# Fitting a nanobody to a sigma factor domain

How can a binder cover hydrophobic helix surfaces while also satisfying the acidic side chains and exposed backbone beside them? That is the problem at this site on an RNA polymerase sigma factor 70 region 4 type 2 domain-containing protein from Bacillota. All structures and binding outcomes here are computed, not measured.

Target sequence: MGLLQHGETIHPVLDSLCIRTIYNFSYRLSGDRKVAEGVTEEVLLMHLAHQEDDVFLLKHAWEDFLKYDGCLESTGEDRVQQALLALDPELRCAVILRDVLGCSYQEISLILDKSETEVAHLISKGRRGLGKS

Starting nanobody: QVQLVETGGGLVQAGGSLRLSCAASGSTDRVASMGWFRQAPGKEREFVATIGRIIGSTYYADSVKGRFTISRDNGKNMVYLQMHSLKPEDTAIYYCAAFRTYPRRSVEDVDYWGQGTQVTVSS

Predicted starting complex, target first:
């Protein structure tokens, strides 16, 4: 469904930098290049259909990634990726959203469907998990 | 609170180009997206374009698509509107706008406004 605003149609546009950001998010979640490509493609198709903003594109990427969580062929090519993959998925996602993408607690709350208090706990626990090596 | 300061407005001939700039300052970590609205004399303020902070997705009013490009500077909270092929009907006060959560691209959803900058397109 397109959004109409006082007689004008709104047109969403994604460029290569936006696609790269979605891919990088999906790759940090999964460690699996094929999964990251698949999630990125799904998000692009959804954006063309629904004209979602950044927060809901990331929410969709997270939800789509979860469909693959049991089927990952993850590679921990660097120590940061290995440490991320060792976290439970929600902790991993919260840390990536906060520390890699710079999302606010409010934005992460919308993406993960959690309260800001819960988000703060997920981030704190995830950061401790990364630092315990 | 967020403060928005526009620059770059002026007088230009039809078919010409202008680049508007908006600098955001203050509590900018609460800004989910930024954009531009415009108000022609005697008309309601209308949406022009927005850009998201995290991914940088862009949205344009149909009337400006292909002629205007919104962009942002590497996390410096600067947003630009590059305008090409300007027409007399583009004459308006252009306002920088910021949204705290996510944009619905209507005037009612804007959380912070700039002071506006005049763009005048003469034939």
């Amino acid at each position: 469904m397109g959004l109409l605003q006082h007689g004008e149609t709104i047109h969403p546009v994604l460029d290569s930098l936006c696609i790269r950001t979605i891919y990088n998010f999906s790759y940090r979640l999964s460690g699996d290049r094929k999964v990251a490509e698949g999630v990125t493609e799904e998000v692009l198709l959804m954006h063309l259909a629904h004209q979602e903003d950044d927060v809901f594109l990331l929410k969709h990427a997270w939800e789509d990634f979860l469909k693959y969580d049991g089927c990952l062929e993850s590679t921990g090519e660097d120590r940061v990726q290995q440490a991320l993959l060792a976290l439970d998925p929600e902790l991993r996602c919260a840390v990536i959203l906060r520390d890699v993408l710079g999302c606010s607690y409010q934005e992460i709350s919308l993406i993960l469907d959690k309260s800001e208090t819960e988000v703060a706990h997920l981030i704190s626990k995830g950061r401790r998990g990364l630092g315990k090596s | 609170q967020v403060q928005l300061v526009e620059t770059g407005g002026g007088l230009v001939q039809a078919g010409g180009s202008l680049r508007l700039s908006c600098a955001a300052s203050g509590s900018t970590d609460r800004v989910a997206s930024m954009g531009w609205f415009r108000q022609a004399p005697g008309k309601e303020r209308e949406f022009v374009a927005t850009i998201g902070r995290i991914i940088g997705s862009t949205y344009y009013a149909d009337s400006v698509k292909g002629r205007f490009t919104i962009s942002r500077d590497n996390g410096k909270n600067m947003v630009y509107l590059q305008m090409h092929s300007l027409k007399p009907e583009d004459t308006a006060i252009y306002y920088c706008a910021a949204f705290r959560t996510y944009p619905r691209r209507s005037v009612e959803d804007v959380d912070y406004w700039g002071q506006g900058t005049q763009v005048t397109v003469s034939s």

Each step edits the reference, meaning the best nanobody so far.

## Step 1

Problem: True or false: I54T changes binding very little.

Solution: False; predicted binding deteriorates. In CDR2, Ile54 rests against target Leu58 and Cys103, and its backbone hydrogen-bonds to target Asp54. The variant has no reliable pose; threonine may be too short to cover this patch.

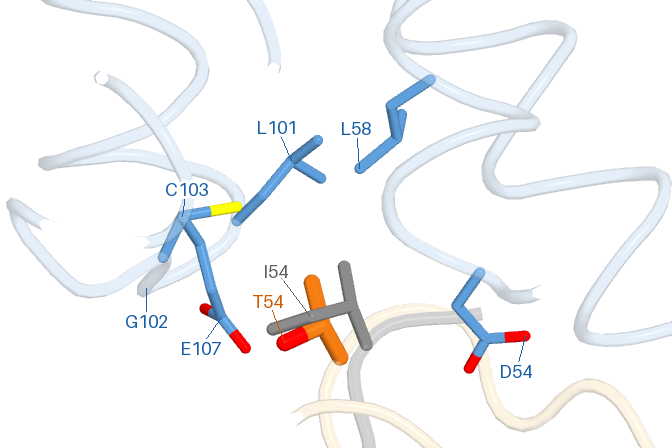
I54T near target Asp54, Leu58 and Cys103, with the old side chain gray, the new orange and target residues blue. Here and below, any dashes link polar atoms that lie close in one sampled model; only those that persist from model to model count as bonds in the text.

## Step 2

Problem: True or false: I55P with T58I strengthens binding.

Solution: False; modelled binding weakens. Binder Ile55 nestles among target Cys18, Ile22, Leu57 and Leu58, while binder Thr58 hydrogen-bonds to target Val13. Proline may distort CDR2, but the pose is uncertain and neither edit is isolated.

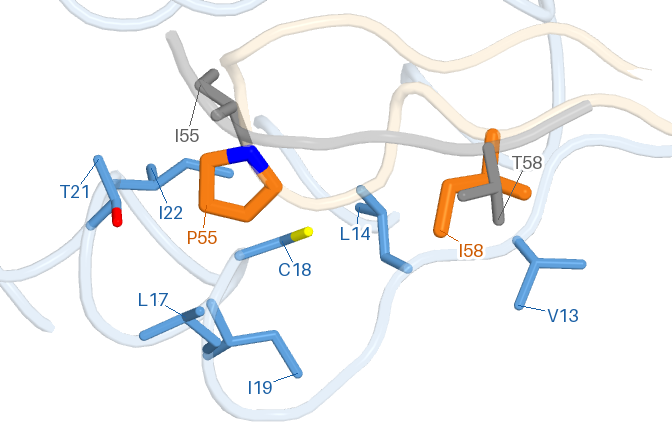
I55P and T58I, overlaid on the earlier pose, near target Val13, Cys18 and Ile22.

## Step 3

Problem: Is Y102W a help, a hindrance, or neither?

Solution: Neither, really, by prediction. In CDR3, Tyr102 lies against target Asp53, Phe56 and Leu110. Tryptophan loses the Phe56 contact as the pose shifts, so the larger ring apparently adds nothing. Tyrosine stays.

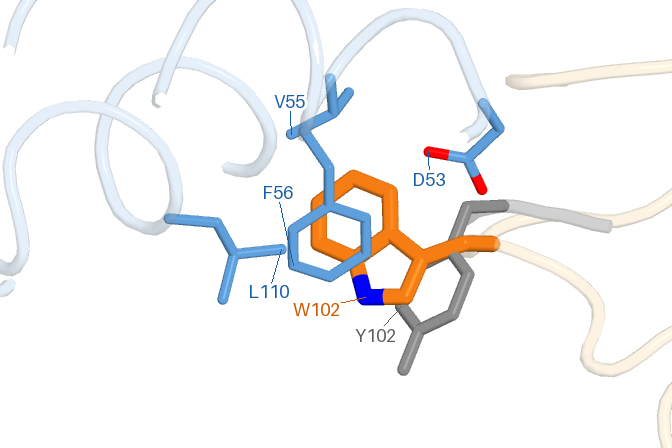
Y102W beside target Asp53, Phe56 and Leu110.

## Step 4

Problem: True or false: I55F with R105H makes little difference.

Solution: False; computed binding worsens, and no dependable pose emerges. Binder Arg105 only grazes the target, whereas Ile55 occupies a hydrophobic pocket. A rigid ring might crowd that pocket, though either edit could be responsible.

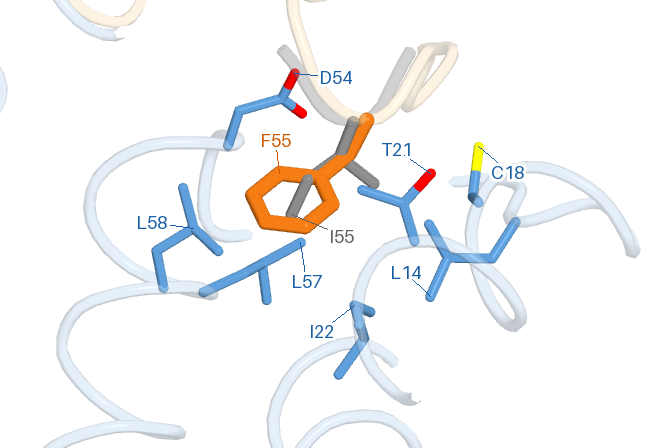
I55F, overlaid on the earlier pose, among target Cys18, Ile22 and Leu57.

## Step 5

Problem: True or false: R53Y strengthens binding.

Solution: False; predicted binding gets weaker. Binder Arg53 forms a salt bridge with target Glu107 and hydrogen-bonds to the backbone of target Gly102. The variant's placement is uncertain, plausibly because neutral tyrosine cannot replace that charge pairing.

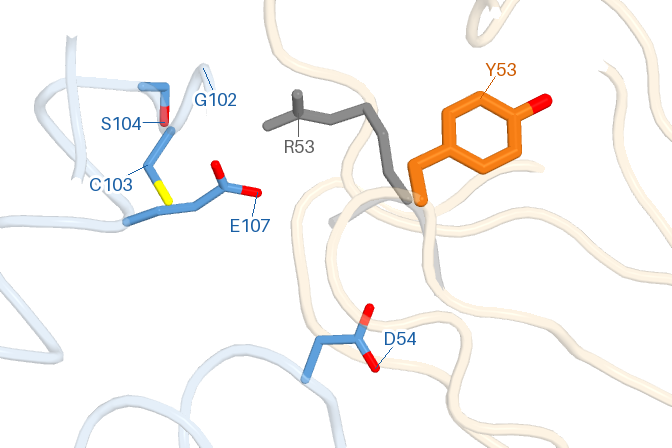
R53Y, overlaid on the earlier pose, near target Gly102 and Glu107.

## Step 6

Problem: What is the verdict on G52V with Y102N: help, hindrance, or neither?

Solution: A predicted hindrance, with no trustworthy pose. Binder Gly52 brushes target Asp54, where valine may lack room, and asparagine may give up Tyr102's ring packing. The two effects cannot be separated.

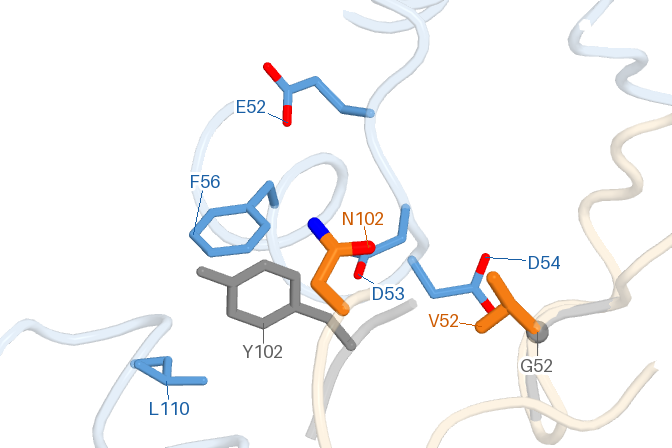
Y102N and G52V, overlaid on the earlier pose, near target Asp54, Phe56 and Leu110.

## Step 7

Problem: True or false: T58L with T101P changes binding very little.

Solution: False; modelled binding improves greatly. Binder Leu58 keeps the backbone pairing with target Val13 and trades threonine's side-chain hydrogen bond for packing against that valine. Binder Thr101 only skims target Gln106, but proline settles against target Val55 and Leu110. Binder Tyr59 also gains a hydrogen bond to target His47. Added hydrophobic contact at either position could explain the gain, and both edits enter the reference.

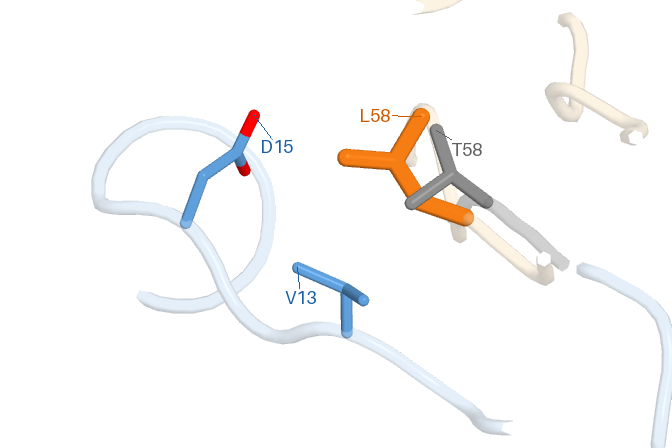
T58L beside target Val13 and Asp15.

## Step 8

Problem: True or false: I54F with Y59R strengthens binding.

Solution: False; computed binding is far weaker, and the pose is unresolved. Phenylalanine may fit poorly where binder Ile54 meets target Leu58, Leu101 and Cys103. Arginine may fail to reproduce binder Tyr59's ring contacts with target Ile10, Pro12 and His47.

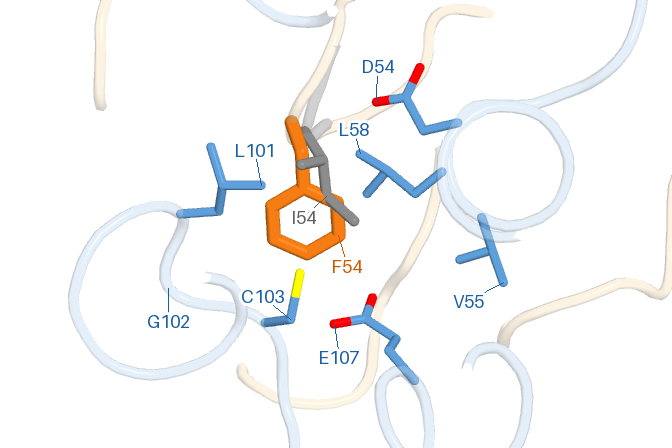
I54F near target Leu58, Leu101 and Cys103.

## Step 9

Problem: Does V31I help, hinder, or do neither?

Solution: Neither, the prediction says. In CDR1, Val31 has no consistent target contact, and isoleucine merely brushes target Glu107. Although binder Leu58 gains contact with target Asp15, the reference stays unchanged.

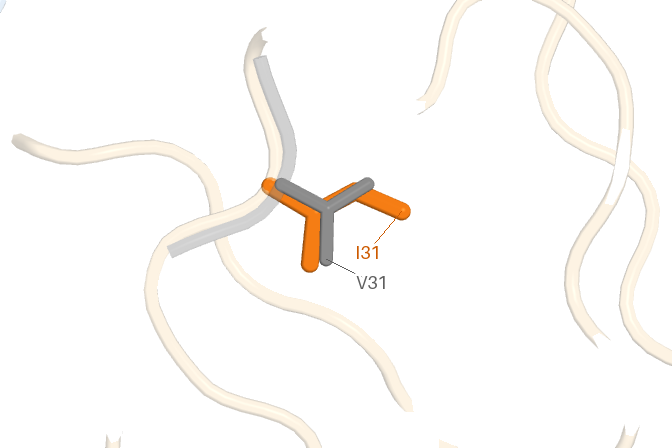
V31I, with no target residue close enough to draw.

## Step 10

Problem: True or false: P101M with R105Q leaves binding much the same.

Solution: False; predicted binding deteriorates sharply, without a credible pose. In the reference, binder Pro101 contacts target Val55 and Leu110, and binder Arg105 leans on target Asp53. Losing proline's rigidity, arginine's contact, or both may unsettle CDR3.

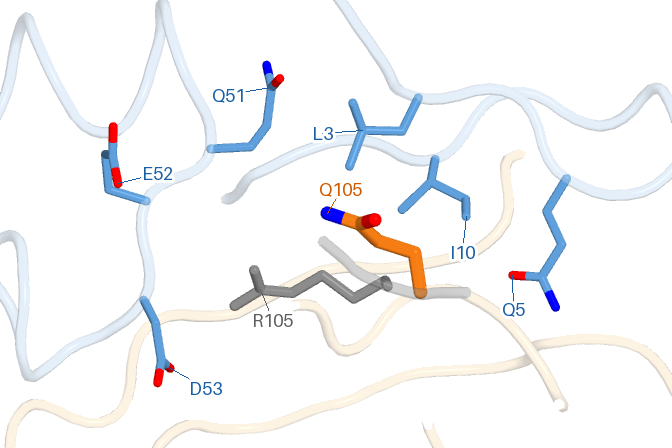
R105Q near target Gln51, Glu52 and Asp53.

## Step 11

Problem: True or false: V31I with R105W strengthens binding.

Solution: True, modelled binding improves. Binder Arg105 rests only on target Asp53, while tryptophan's broad ring spans target Gln51, Glu52 and Asp53. Binder Ile31 hardly reaches the target and is neutral alone in step 9, so tryptophan probably supplies the gain. Both edits carry forward.

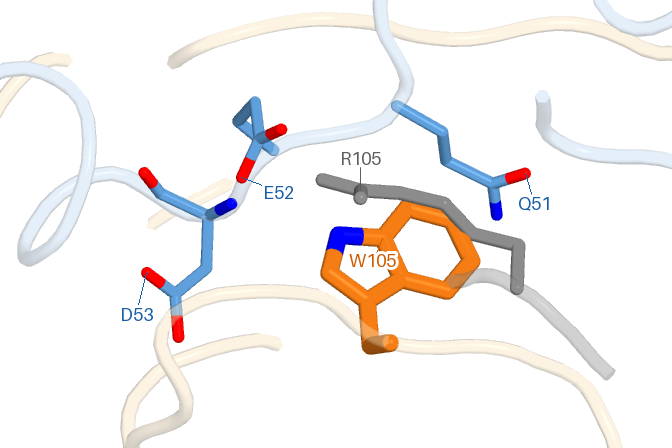
R105W, with the old binder overlaid on the new pose, beside target Gln51, Glu52 and Asp53.

## Step 12

Problem: Is S57Y a help, a hindrance, or neither?

Solution: A large predicted hindrance. Binder Ser57 hydrogen-bonds to target Asp54 through both backbone and side chain. Tyrosine reaches target Leu14, Cys18, His47 and Leu57 but loses those bonds, and binder Ile54, Tyr59 and Asp62 also shed contacts. New packing apparently cannot repay disrupting the network around the aspartate.

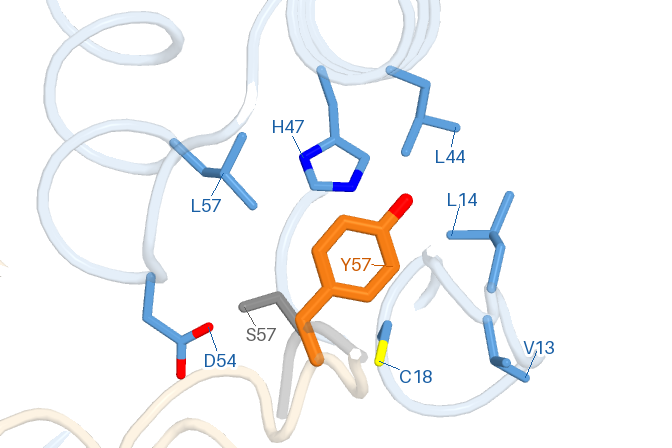
S57Y among target Leu14, Cys18, His47 and Asp54.

## Step 13

Problem: True or false: Y59E with Y102H changes binding very little.

Solution: False; computed binding falls steeply. Binder His102 preserves the backbone bond to target Asp53, but binder Glu59 only grazes target Gln51, abandoning tyrosine's extensive packing and hydrogen bonds. This suggests position 59 matters, though neither edit is tested alone.

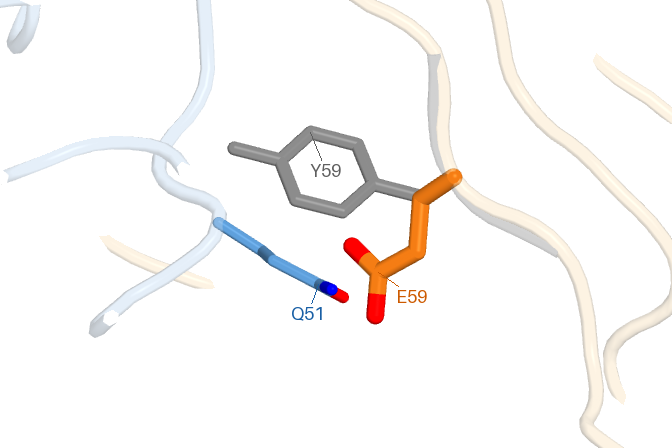
Y59E, with the old binder overlaid on the new pose, near target Gln51.

## Step 14

Problem: True or false: L58T with W105R strengthens binding.

Solution: False; predicted binding is much weaker. Binder Thr58 regains its hydrogen bond to target Val13 at the cost of packing, and binder Arg105 retreats to target Asp53 alone. Surface coverage seems more valuable across this pair than the restored polarity and charge.

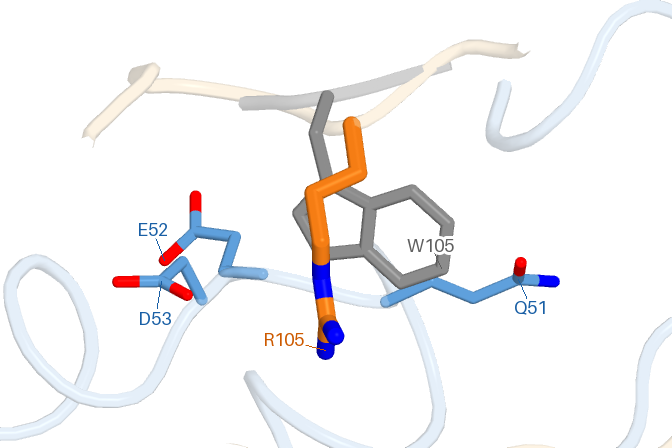
W105R beside target Gln51, Glu52 and Asp53.

## Step 15

Problem: What is the verdict on P103N: help, hindrance, or neither?

Solution: A help, as modelled. Binder Pro103 contacts target Phe56, whereas asparagine only skims target Gln51 and Asp53. However, neighbouring Tyr102 now lies against target Val55 and Phe56 and hydrogen-bonds to target Leu110's backbone. Removing proline may let the loop seat this tyrosine better. Although binder Ile54 and Trp105 lose some contact, the edit joins the reference.

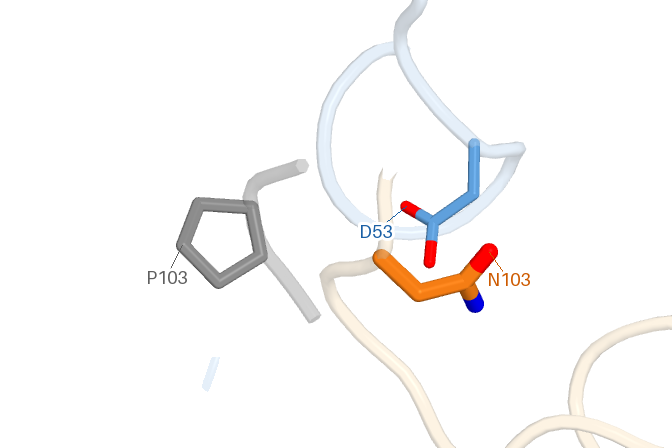
P103N, with the old binder overlaid on the new pose, near target Asp53.

## Step 16

Problem: True or false: I54G with R104K makes little difference.

Solution: False; computed binding is far worse, with no convincing placement. Glycine strips away binder Ile54's hydrophobic side chain, while lysine keeps the charge that pairs binder Arg104 with target Glu52. Lost packing is a plausible but unproven cause.

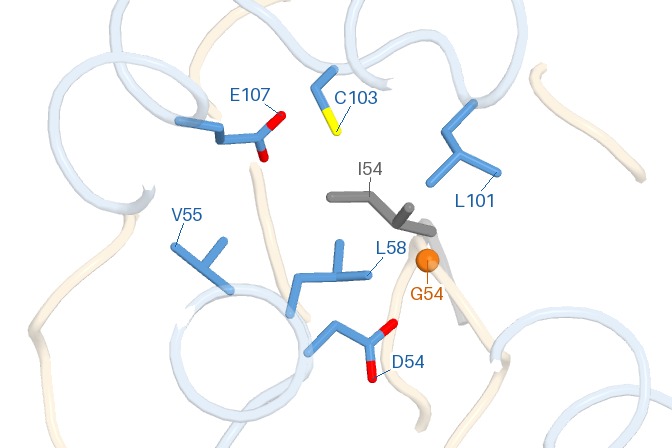
I54G, overlaid on the earlier pose, near target Leu58, Leu101 and Cys103.

## Step 17

Problem: True or false: I54R with D109N strengthens binding.

Solution: False; predicted binding is essentially unchanged. Binder Arg54 still covers target Leu58 and Cys103, presumably with its long aliphatic stem. It also bonds to target Gly102 and Glu107, but binder Arg53 loses those same partners, suggesting an even exchange. Binder position 109 has no lasting contact either way. Neither edit is kept.

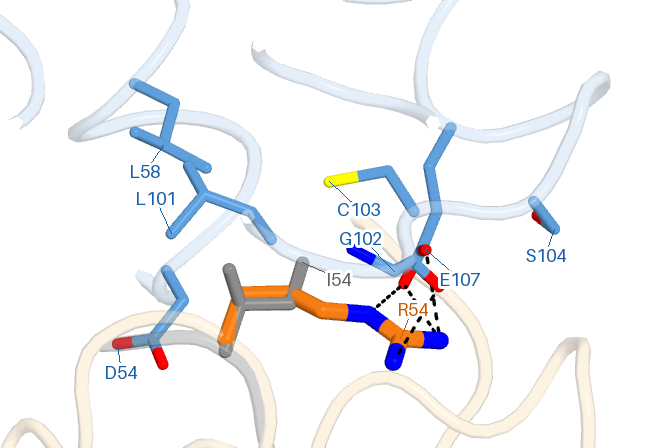
I54R near target Leu58, Gly102, Cys103 and Glu107.

## What this target wants

The best design comes from step 15. It carries V31I, T58L, T101P, P103N and R105W, and is predicted to bind far better than the start.

Final nanobody: QVQLVETGGGLVQAGGSLRLSCAASGSTDRIASMGWFRQAPGKEREFVATIGRIIGSLYYADSVKGRFTISRDNGKNMVYLQMHSLKPEDTAIYYCAAFRPYNRWSVEDVDYWGQGTQVTVSS

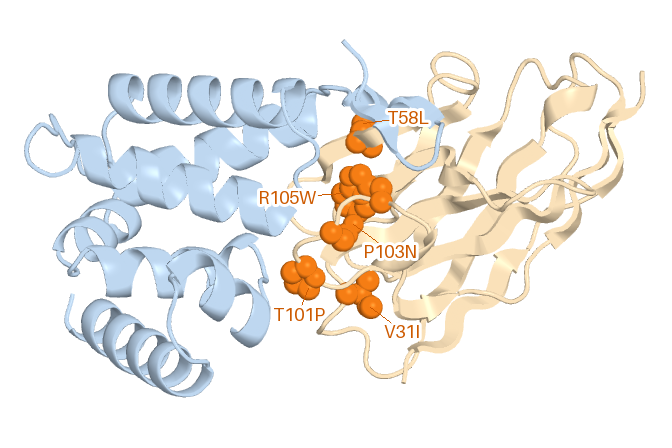
The final complex, with the target pale blue, the binder pale orange and side chains that differ from the start as orange spheres.

The predictions favor a CDR2 whose backbone, aided by small, polar Ser57, surrounds target Asp54 with hydrogen bonds. Around that core, they favor positive Arg53, aliphatic bulk at binder positions 54, 55 and 58, and Tyr59's ring and hydroxyl. Framework Tyr60 and Asp62 add backbone pairing with a target strand.

In CDR3, the favored combination is Pro101 and Tyr102 against target Val55 and Leu110, asparagine at binder position 103, Arg104 paired with target Glu52, and a broad tryptophan at binder position 105.

The predictions argue against shortening binder Ile54 or putting tyrosine in place of Arg53 or Ser57. Replacing binder Ile55 or Tyr59 also looks risky, although that evidence comes only from paired edits.